# Mutating a minibinder against a fatty acid kinase subunit A-like domain

The target was a fatty acid kinase subunit A-like C-terminal domain-containing protein from a marine sediment metagenome.

Target sequence: MTRAKSAVKSIEITRAVRSTQIKGLKIKKKQAIGLLDGDLVTAGDKTTDVLNQVLAKLNLDEAEVITIYQGADTKPAEAEKVSSTIREQHPQLQVEVVNGGQPHYHYIVSVE

Starting binder sequence: SKKRQRMLFKLLRKFFKKFGQYALMYLKMLKLAANGEFEKALDELYDVYKDAKKNDPSAEEAYKNLIKDFEAAN

Predicted complex (target, then binder):
């Protein structure tokens, strides 16, 4: 408990390119998937829902900065809605949204 | 070293807000810096800047400013 240390956490949200099963989690082609520090931890239909599910696995009250890179396939209004919700729930957290334009990854997120 | 770590986090965040297409490399460098591997993080940044300047010459000034600011933080 007291040895908890601030580590940078990474989140990647993308869509599966084929149907598969990883560690008992069934993934359908085109399904949104969420990776936390490189590990697949959740899947769902909407990329924003998957992003929120990954964020829920973190203690954001211990974080100082979250940076959200939206990909080429993500609409700016979607990223702003995600960021607004985080700011409402964690008013002390610095939230940055960047138009990354990256292909394939709807969201790339750093938590500091 | 914690002061330098926080400075590097801030500087990398600033750089990659402008060059956000390299977001996966940004994650890698943040984790190196979090582990105190500052030299390795800067080596990766050098490679990113060399690639970035092929299409955006301002990457060179951004890189040089980051190095200058990080070294000034001592």
């Amino acid at each position: 408990m007291t040895r908890a240390k601030s580590a940078v956490k990474s989140i990647e949200i993308t869509r599966a390119v084929r149907s598969t099963q990883i560690k008992g989690l069934k993934i359908k082609k085109k399904q949104a998937i969420g990776l936390l520090d490189g590990d697949l931890v959740t899947a769902g239909d909407k990329t924003t829902d998957v992003l929120n599910q990954v964020l829920a696995k973190l203690n954001l009250d211990e974080a100082e900065v979250i940076t959200i890179y939206q990909g080429a396939d993500t609409k700016p209004a979607e990223a702003e809605k995600v960021s607004s919700t985080i700011r409402e729930q964690h008013p002390q957290l610095q939230v940055e949204v960047v138009n990354g334009g990256q292909p394939h990854y709807h969201y790339i997120v750093s938590v500091e | 070293s914690k002061k330098r770590q926080r400075m590097l986090f801030k500087l990398l965040r600033k750089f990659f807000k402008k060059f956000g297409q390299y977001a996966l490399m940004y994650l890698k460098m943040l984790k190196l810096a979090a582990n105190g591997e500052f030299e390795k993080a800067l080596d990766e940044l050098y490679d990113v800047y060399k690639d970035a300047k092929k299409n955006d010459p301002s990457a060179e000034e951004a890189y040089k400013n980051l190095i200058k600011d990080f070294e000034a933080a001592n």

All structures and binding effects here were computed, and would need confirming by experiment.

## Step 1: L27->V + L30->W

The L27->V + L30->W change seemed to hurt predicted binding badly. In the binder's second helix, L27 had rested against target S10, I108 and S110, and L30 against target V8. The variant could not be placed reliably on the target. Tryptophan may have been too bulky, but the mutations were not separated. The starting design remained the parent sequence.

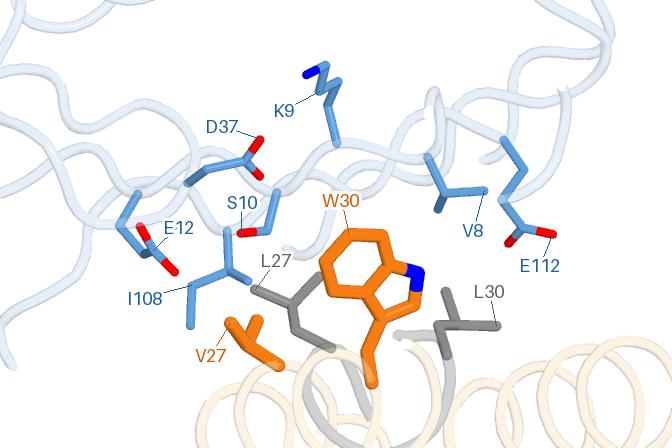
L27->V + L30->W near target V8, S10 and I108, with old side chains gray, new ones orange and target residues blue. Each close-up shows one of several predicted models, with close polar atoms joined by dashes; some don't hold up in repeat predictions, and the text doesn't count them.

## Step 2: G20->T + L24->G

Once G20->T + L24->G was introduced, predicted binding became much weaker, and the pair was dropped. In the binder's loop, T20 packed against target Y69, V98 and G100, which glycine had only grazed, and hydrogen-bonded to the N99 backbone. Removing the binder's L24 side chain, however, cost its packing against target E12, Y105 and I108, perhaps outweighing those gains.

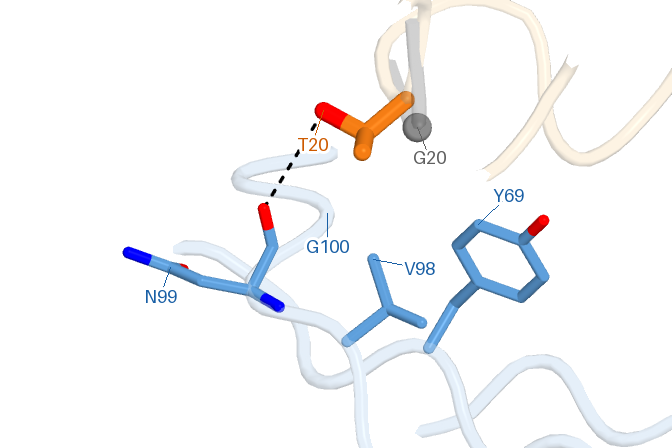
G20->T beside target Y69, V98, N99 and G100.

## Step 3: F16->V + L24->E

The F16->V + L24->E variant was predicted to lose affinity and was set aside. Binder position 16 only brushed target Y69 and V98 with either residue. E24 lost leucine's packing, possibly because target E12 repelled it, though either mutation could have contributed to the decline.

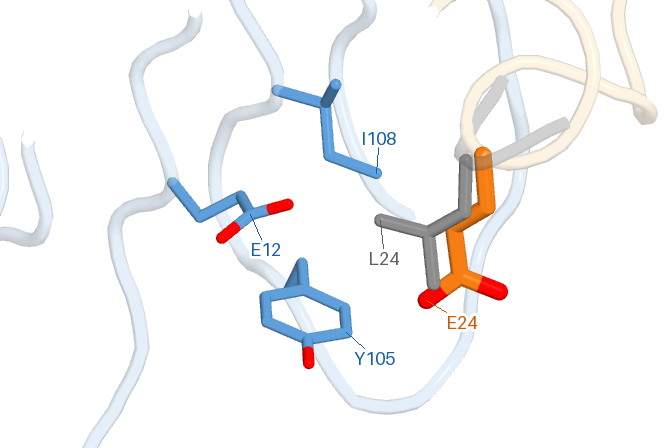
L24->E near target E12, Y105 and I108.

## Step 4: L27->V + L30->I

The L27->V + L30->I change seemed to do little to predicted binding, so the parent sequence stayed. The shorter V27 scarcely reached the target, while I30 kept contact with target V8 and added E112. Binder R13, K31 and A34 also gained packing, so gains and losses may have cancelled.

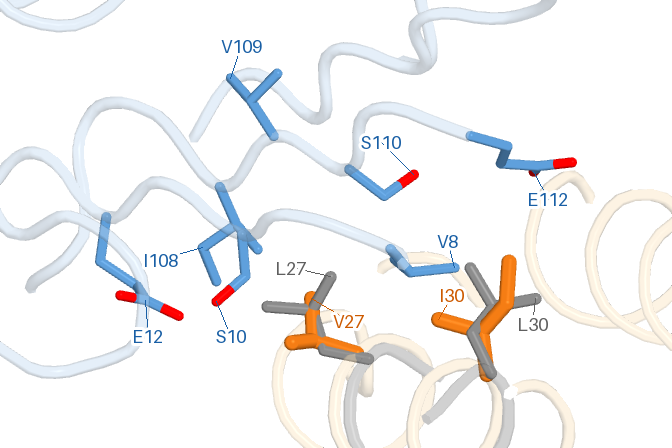
L27->V + L30->I facing target V8, S10, I108 and E112.

## Step 5: F9->R

Once F9->R was introduced, the design became a tighter predicted binder and the new parent sequence. In the binder's first helix, F9 had lain against target V8; R9 instead formed a salt bridge with target E112, joining binder R13. Binder L30 gained packing against E112, while Y26 lost its hydrogen bond to it. A second positive charge beside this carboxylate plausibly explained the improvement.

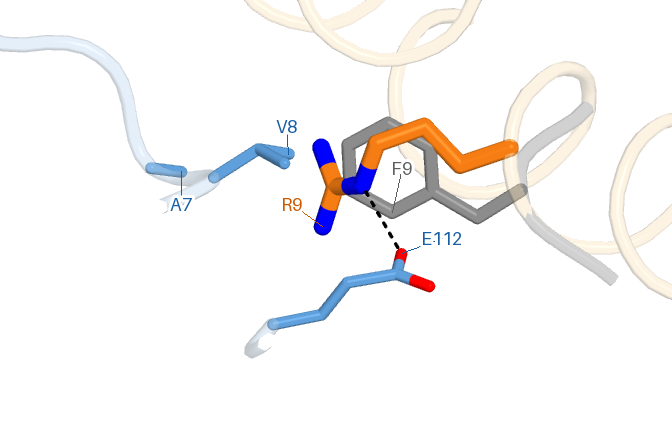
F9->R near target V8 and E112.

## Step 6: L27->P + A34->E

The L27->P + A34->E variant was expected to lose much of its affinity and was discarded. The contacts did not explain this: P27 kept leucine's partners, and E34 added hydrogen bonds to target S6 and the backbone of A7 and V8. Proline lacks the amide hydrogen that helices rely on, so it may have destabilized the second helix, although it was not tested alone.

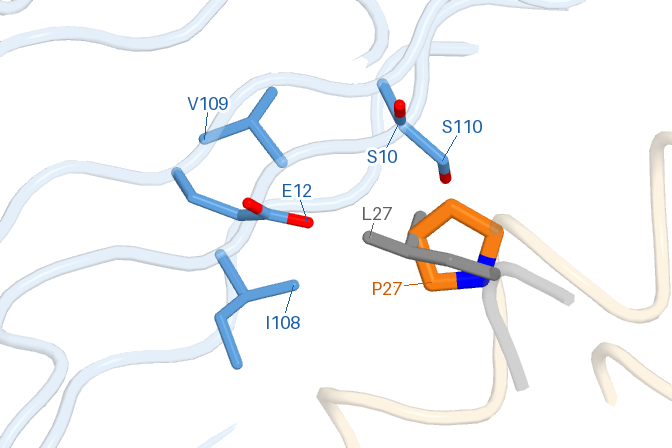
L27->P beside target S10, I108 and S110.

## Step 7: K17->E

The K17->E change seemed to hurt modelled binding and was not kept. Binder K17, in the first helix, had formed a salt bridge with target E96. Glutamate still leaned on target V98 but put a negative charge beside E96, probably turning attraction into repulsion.

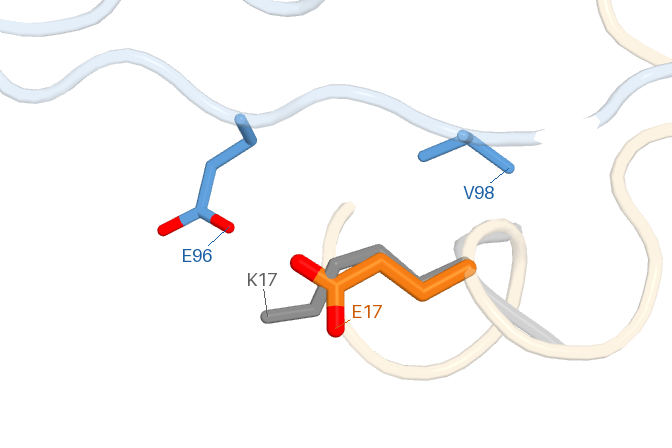
K17->E next to target E96 and V98.

## Step 8: F16->W

With F16->W in place, computed binding became far weaker, so phenylalanine stayed. Both rings made only glancing contact with target Y69 and V98, leaving the drop unexplained by the interface. The larger indole might have fitted poorly within the binder itself.

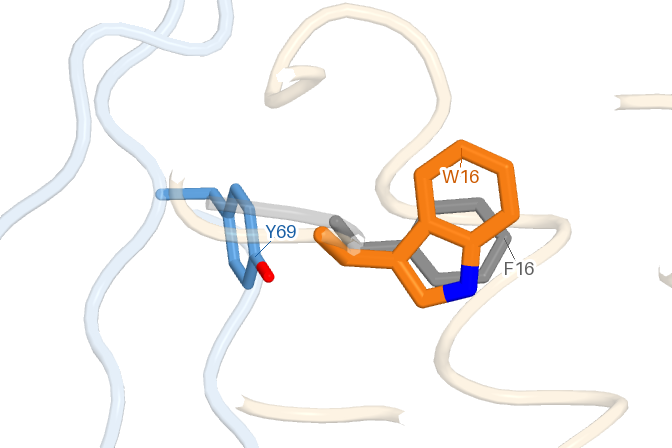
F16->W near target Y69.

## Step 9: K31->R

The K31->R variant lost predicted affinity and was rejected. Arginine preserved the hydrogen bond to target S10, but lost lysine's packing against target V8 and its salt bridge with D37. The charge was unchanged, which suggested that lysine's reach and smaller tip suited this spot on the second helix.

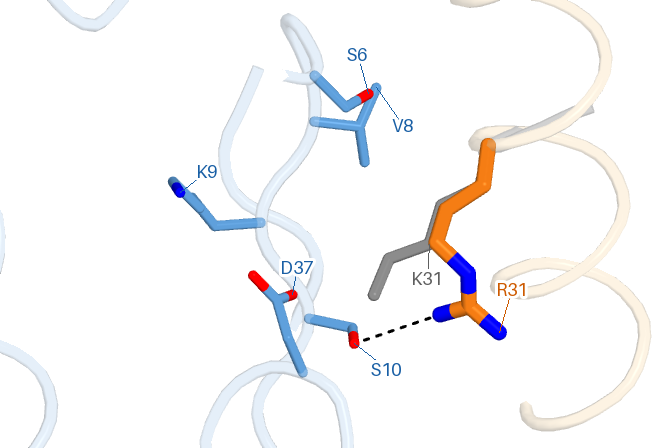
K31->R among target V8, S10 and D37.

## Step 10: R9->K

The R9->K change appeared to hurt predicted binding, and R9 was retained. Lysine made no salt bridge with target E112, and the return of binder Y26's hydrogen bond to that residue did not compensate. Arginine's longer side chain and broad guanidinium group probably reached the carboxylate more easily.

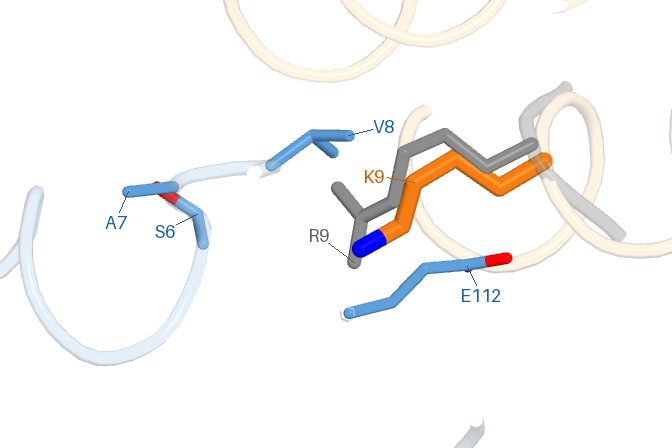
R9->K near target S6, V8 and E112.

## Step 11: R13->K + L30->H

Once R13->K + L30->H was introduced, the design became a far weaker predicted binder and was abandoned. Binder R13 had packed against target V65 and paired with E112, while binder L30 had covered target V8 and E112. No dependable bound arrangement emerged, so the loss could not be traced to particular contacts.

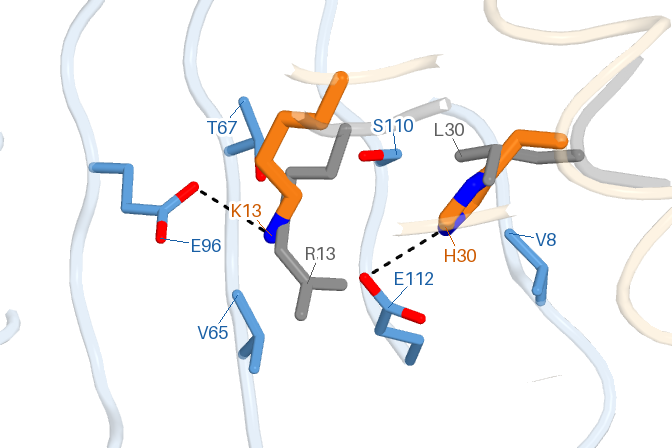
R13->K + L30->H near target V8, V65 and E112.

## Step 12: L30->H

The L30->H variant was predicted to lose affinity, leaving the parent sequence unchanged. Histidine kept leucine's partners and even hydrogen-bonded to target E112, so the contacts gave no clear cause. Partly burying a polar ring may have cost more than that bond returned. The loss was milder than in step 11, suggesting that R13->K had added harm there.

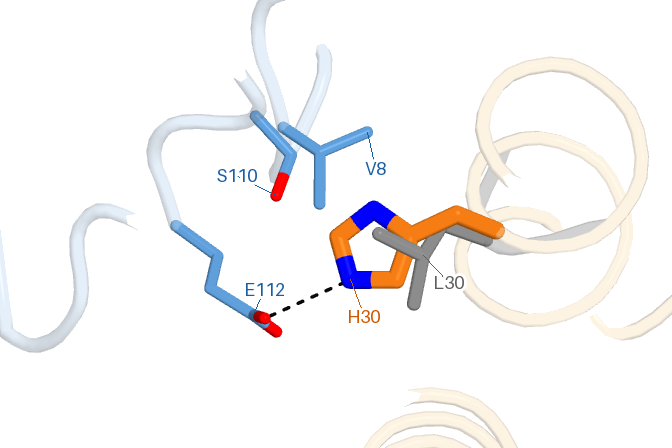
L30->H beside target V8, S110 and E112.

## Step 13: G20->P + Y26->A

The G20->P + Y26->A change seemed to help predicted binding, and both mutations entered the parent sequence. P20 settled against target Y69, V98, N99 and G100, where glycine had made little contact, while A26 largely gave up tyrosine's contact with Y69. Binder R9 and R13 gained packing against target E112, although binder Q21 lost its backbone hydrogen bond with target G100. Proline may have filled space and stiffened the loop, but neither mutation could be credited alone.

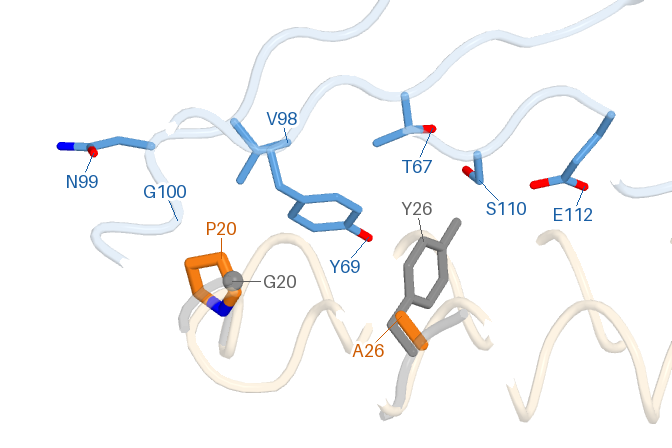
G20->P + Y26->A facing target Y69, V98, N99 and G100.

## Step 14: R13->E + K17->I

With R13->E + K17->I introduced, modelled binding became much weaker, and neither mutation was kept. The salt bridges from these positions to target E112 and E96 vanished, and E13 sat near the like-charged E96. The binder shifted: its R9 and K10 paired with E96, while P20 lost target Y69, V98 and N99. The original charges had probably helped position the first helix.

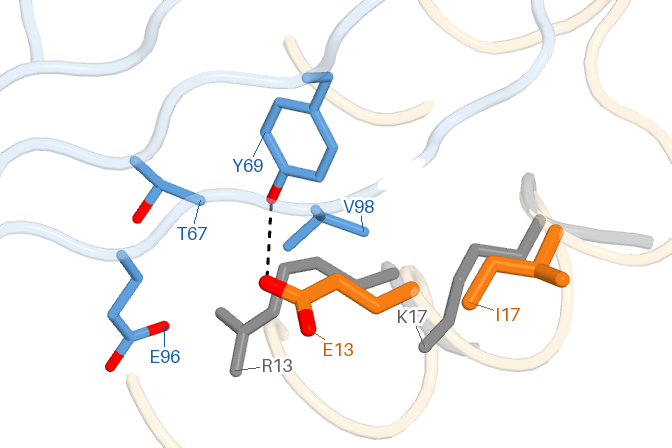
R13->E + K17->I near target Y69, E96 and V98, with the old binder overlaid on the new pose.

## Step 15: L24->K

The L24->K variant was expected to keep roughly the affinity of the parent sequence and was not adopted. Lysine preserved packing against target E12, Y105 and I108, adding a salt bridge with E12 and a hydrogen bond to Y105. The cost of stripping water from its charge, or binder K17's lost contact with target V8's distant counterpart V98, may have offset these gains.

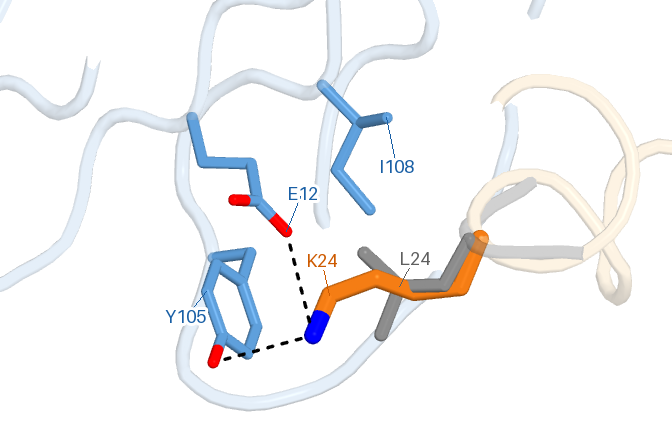
L24->K beside target E12, Y105 and I108.

## Step 16: Q5->K + E37->D

The Q5->K + E37->D change seemed to do essentially nothing to predicted binding and was not carried forward. Neither binder position, 5 in the first helix or 37 in a loop, touched the target consistently before or after, which probably explained the indifference.

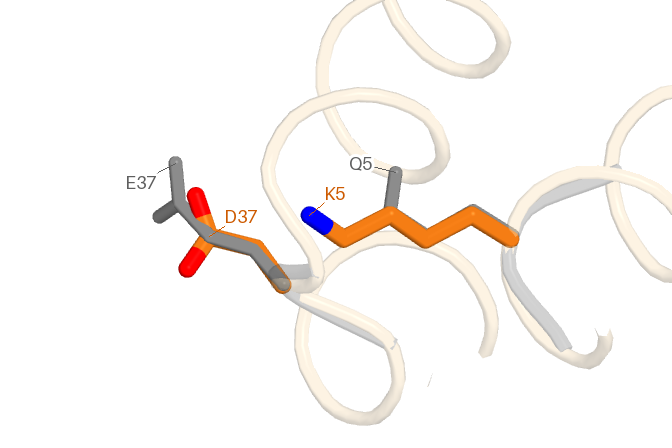
Q5->K + E37->D, with no target residue close enough to be drawn.

## What the predictions favored

The best design carried F9->R + G20->P + Y26->A and was predicted to bind far better than the start, with a confidently modelled interface.

Final sequence: SKKRQRMLRKLLRKFFKKFPQYALMALKMLKLAANGEFEKALDELYDVYKDAKKNDPSAEEAYKNLIKDFEAAN

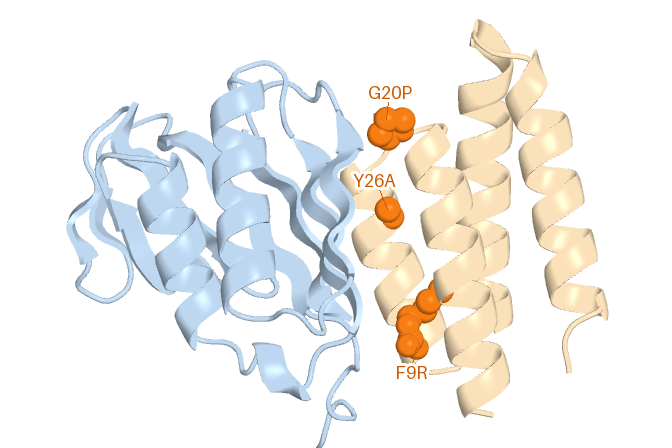
The final complex, with the target pale blue, the binder pale orange and side chains differing from the start as orange spheres.

On the binder's first helix, the predictions favored positive charges: arginines at 9 and 13 for target E112, and lysine at 17 for target E96. In the loop, they favored proline at 20 against target Y69 and V98 to G100, accompanied by alanine at 26. On the second helix, they favored side chains with enough aliphatic surface to pack: leucine or lysine at 24 against target Y105 and I108, and leucines at 27 and 30 against target I108 and V8, with a valine and isoleucine pair tolerated. Lysine at 31 served target S10 and D37.

The predictions argued against glutamate at binder position 17, tryptophan at 16, histidine at 30, and exchanging lysine and arginine at 9 or 31. Paired mutations also cast doubt on replacing R13, and on glycine or glutamate at 24, proline at 27 and tryptophan at 30.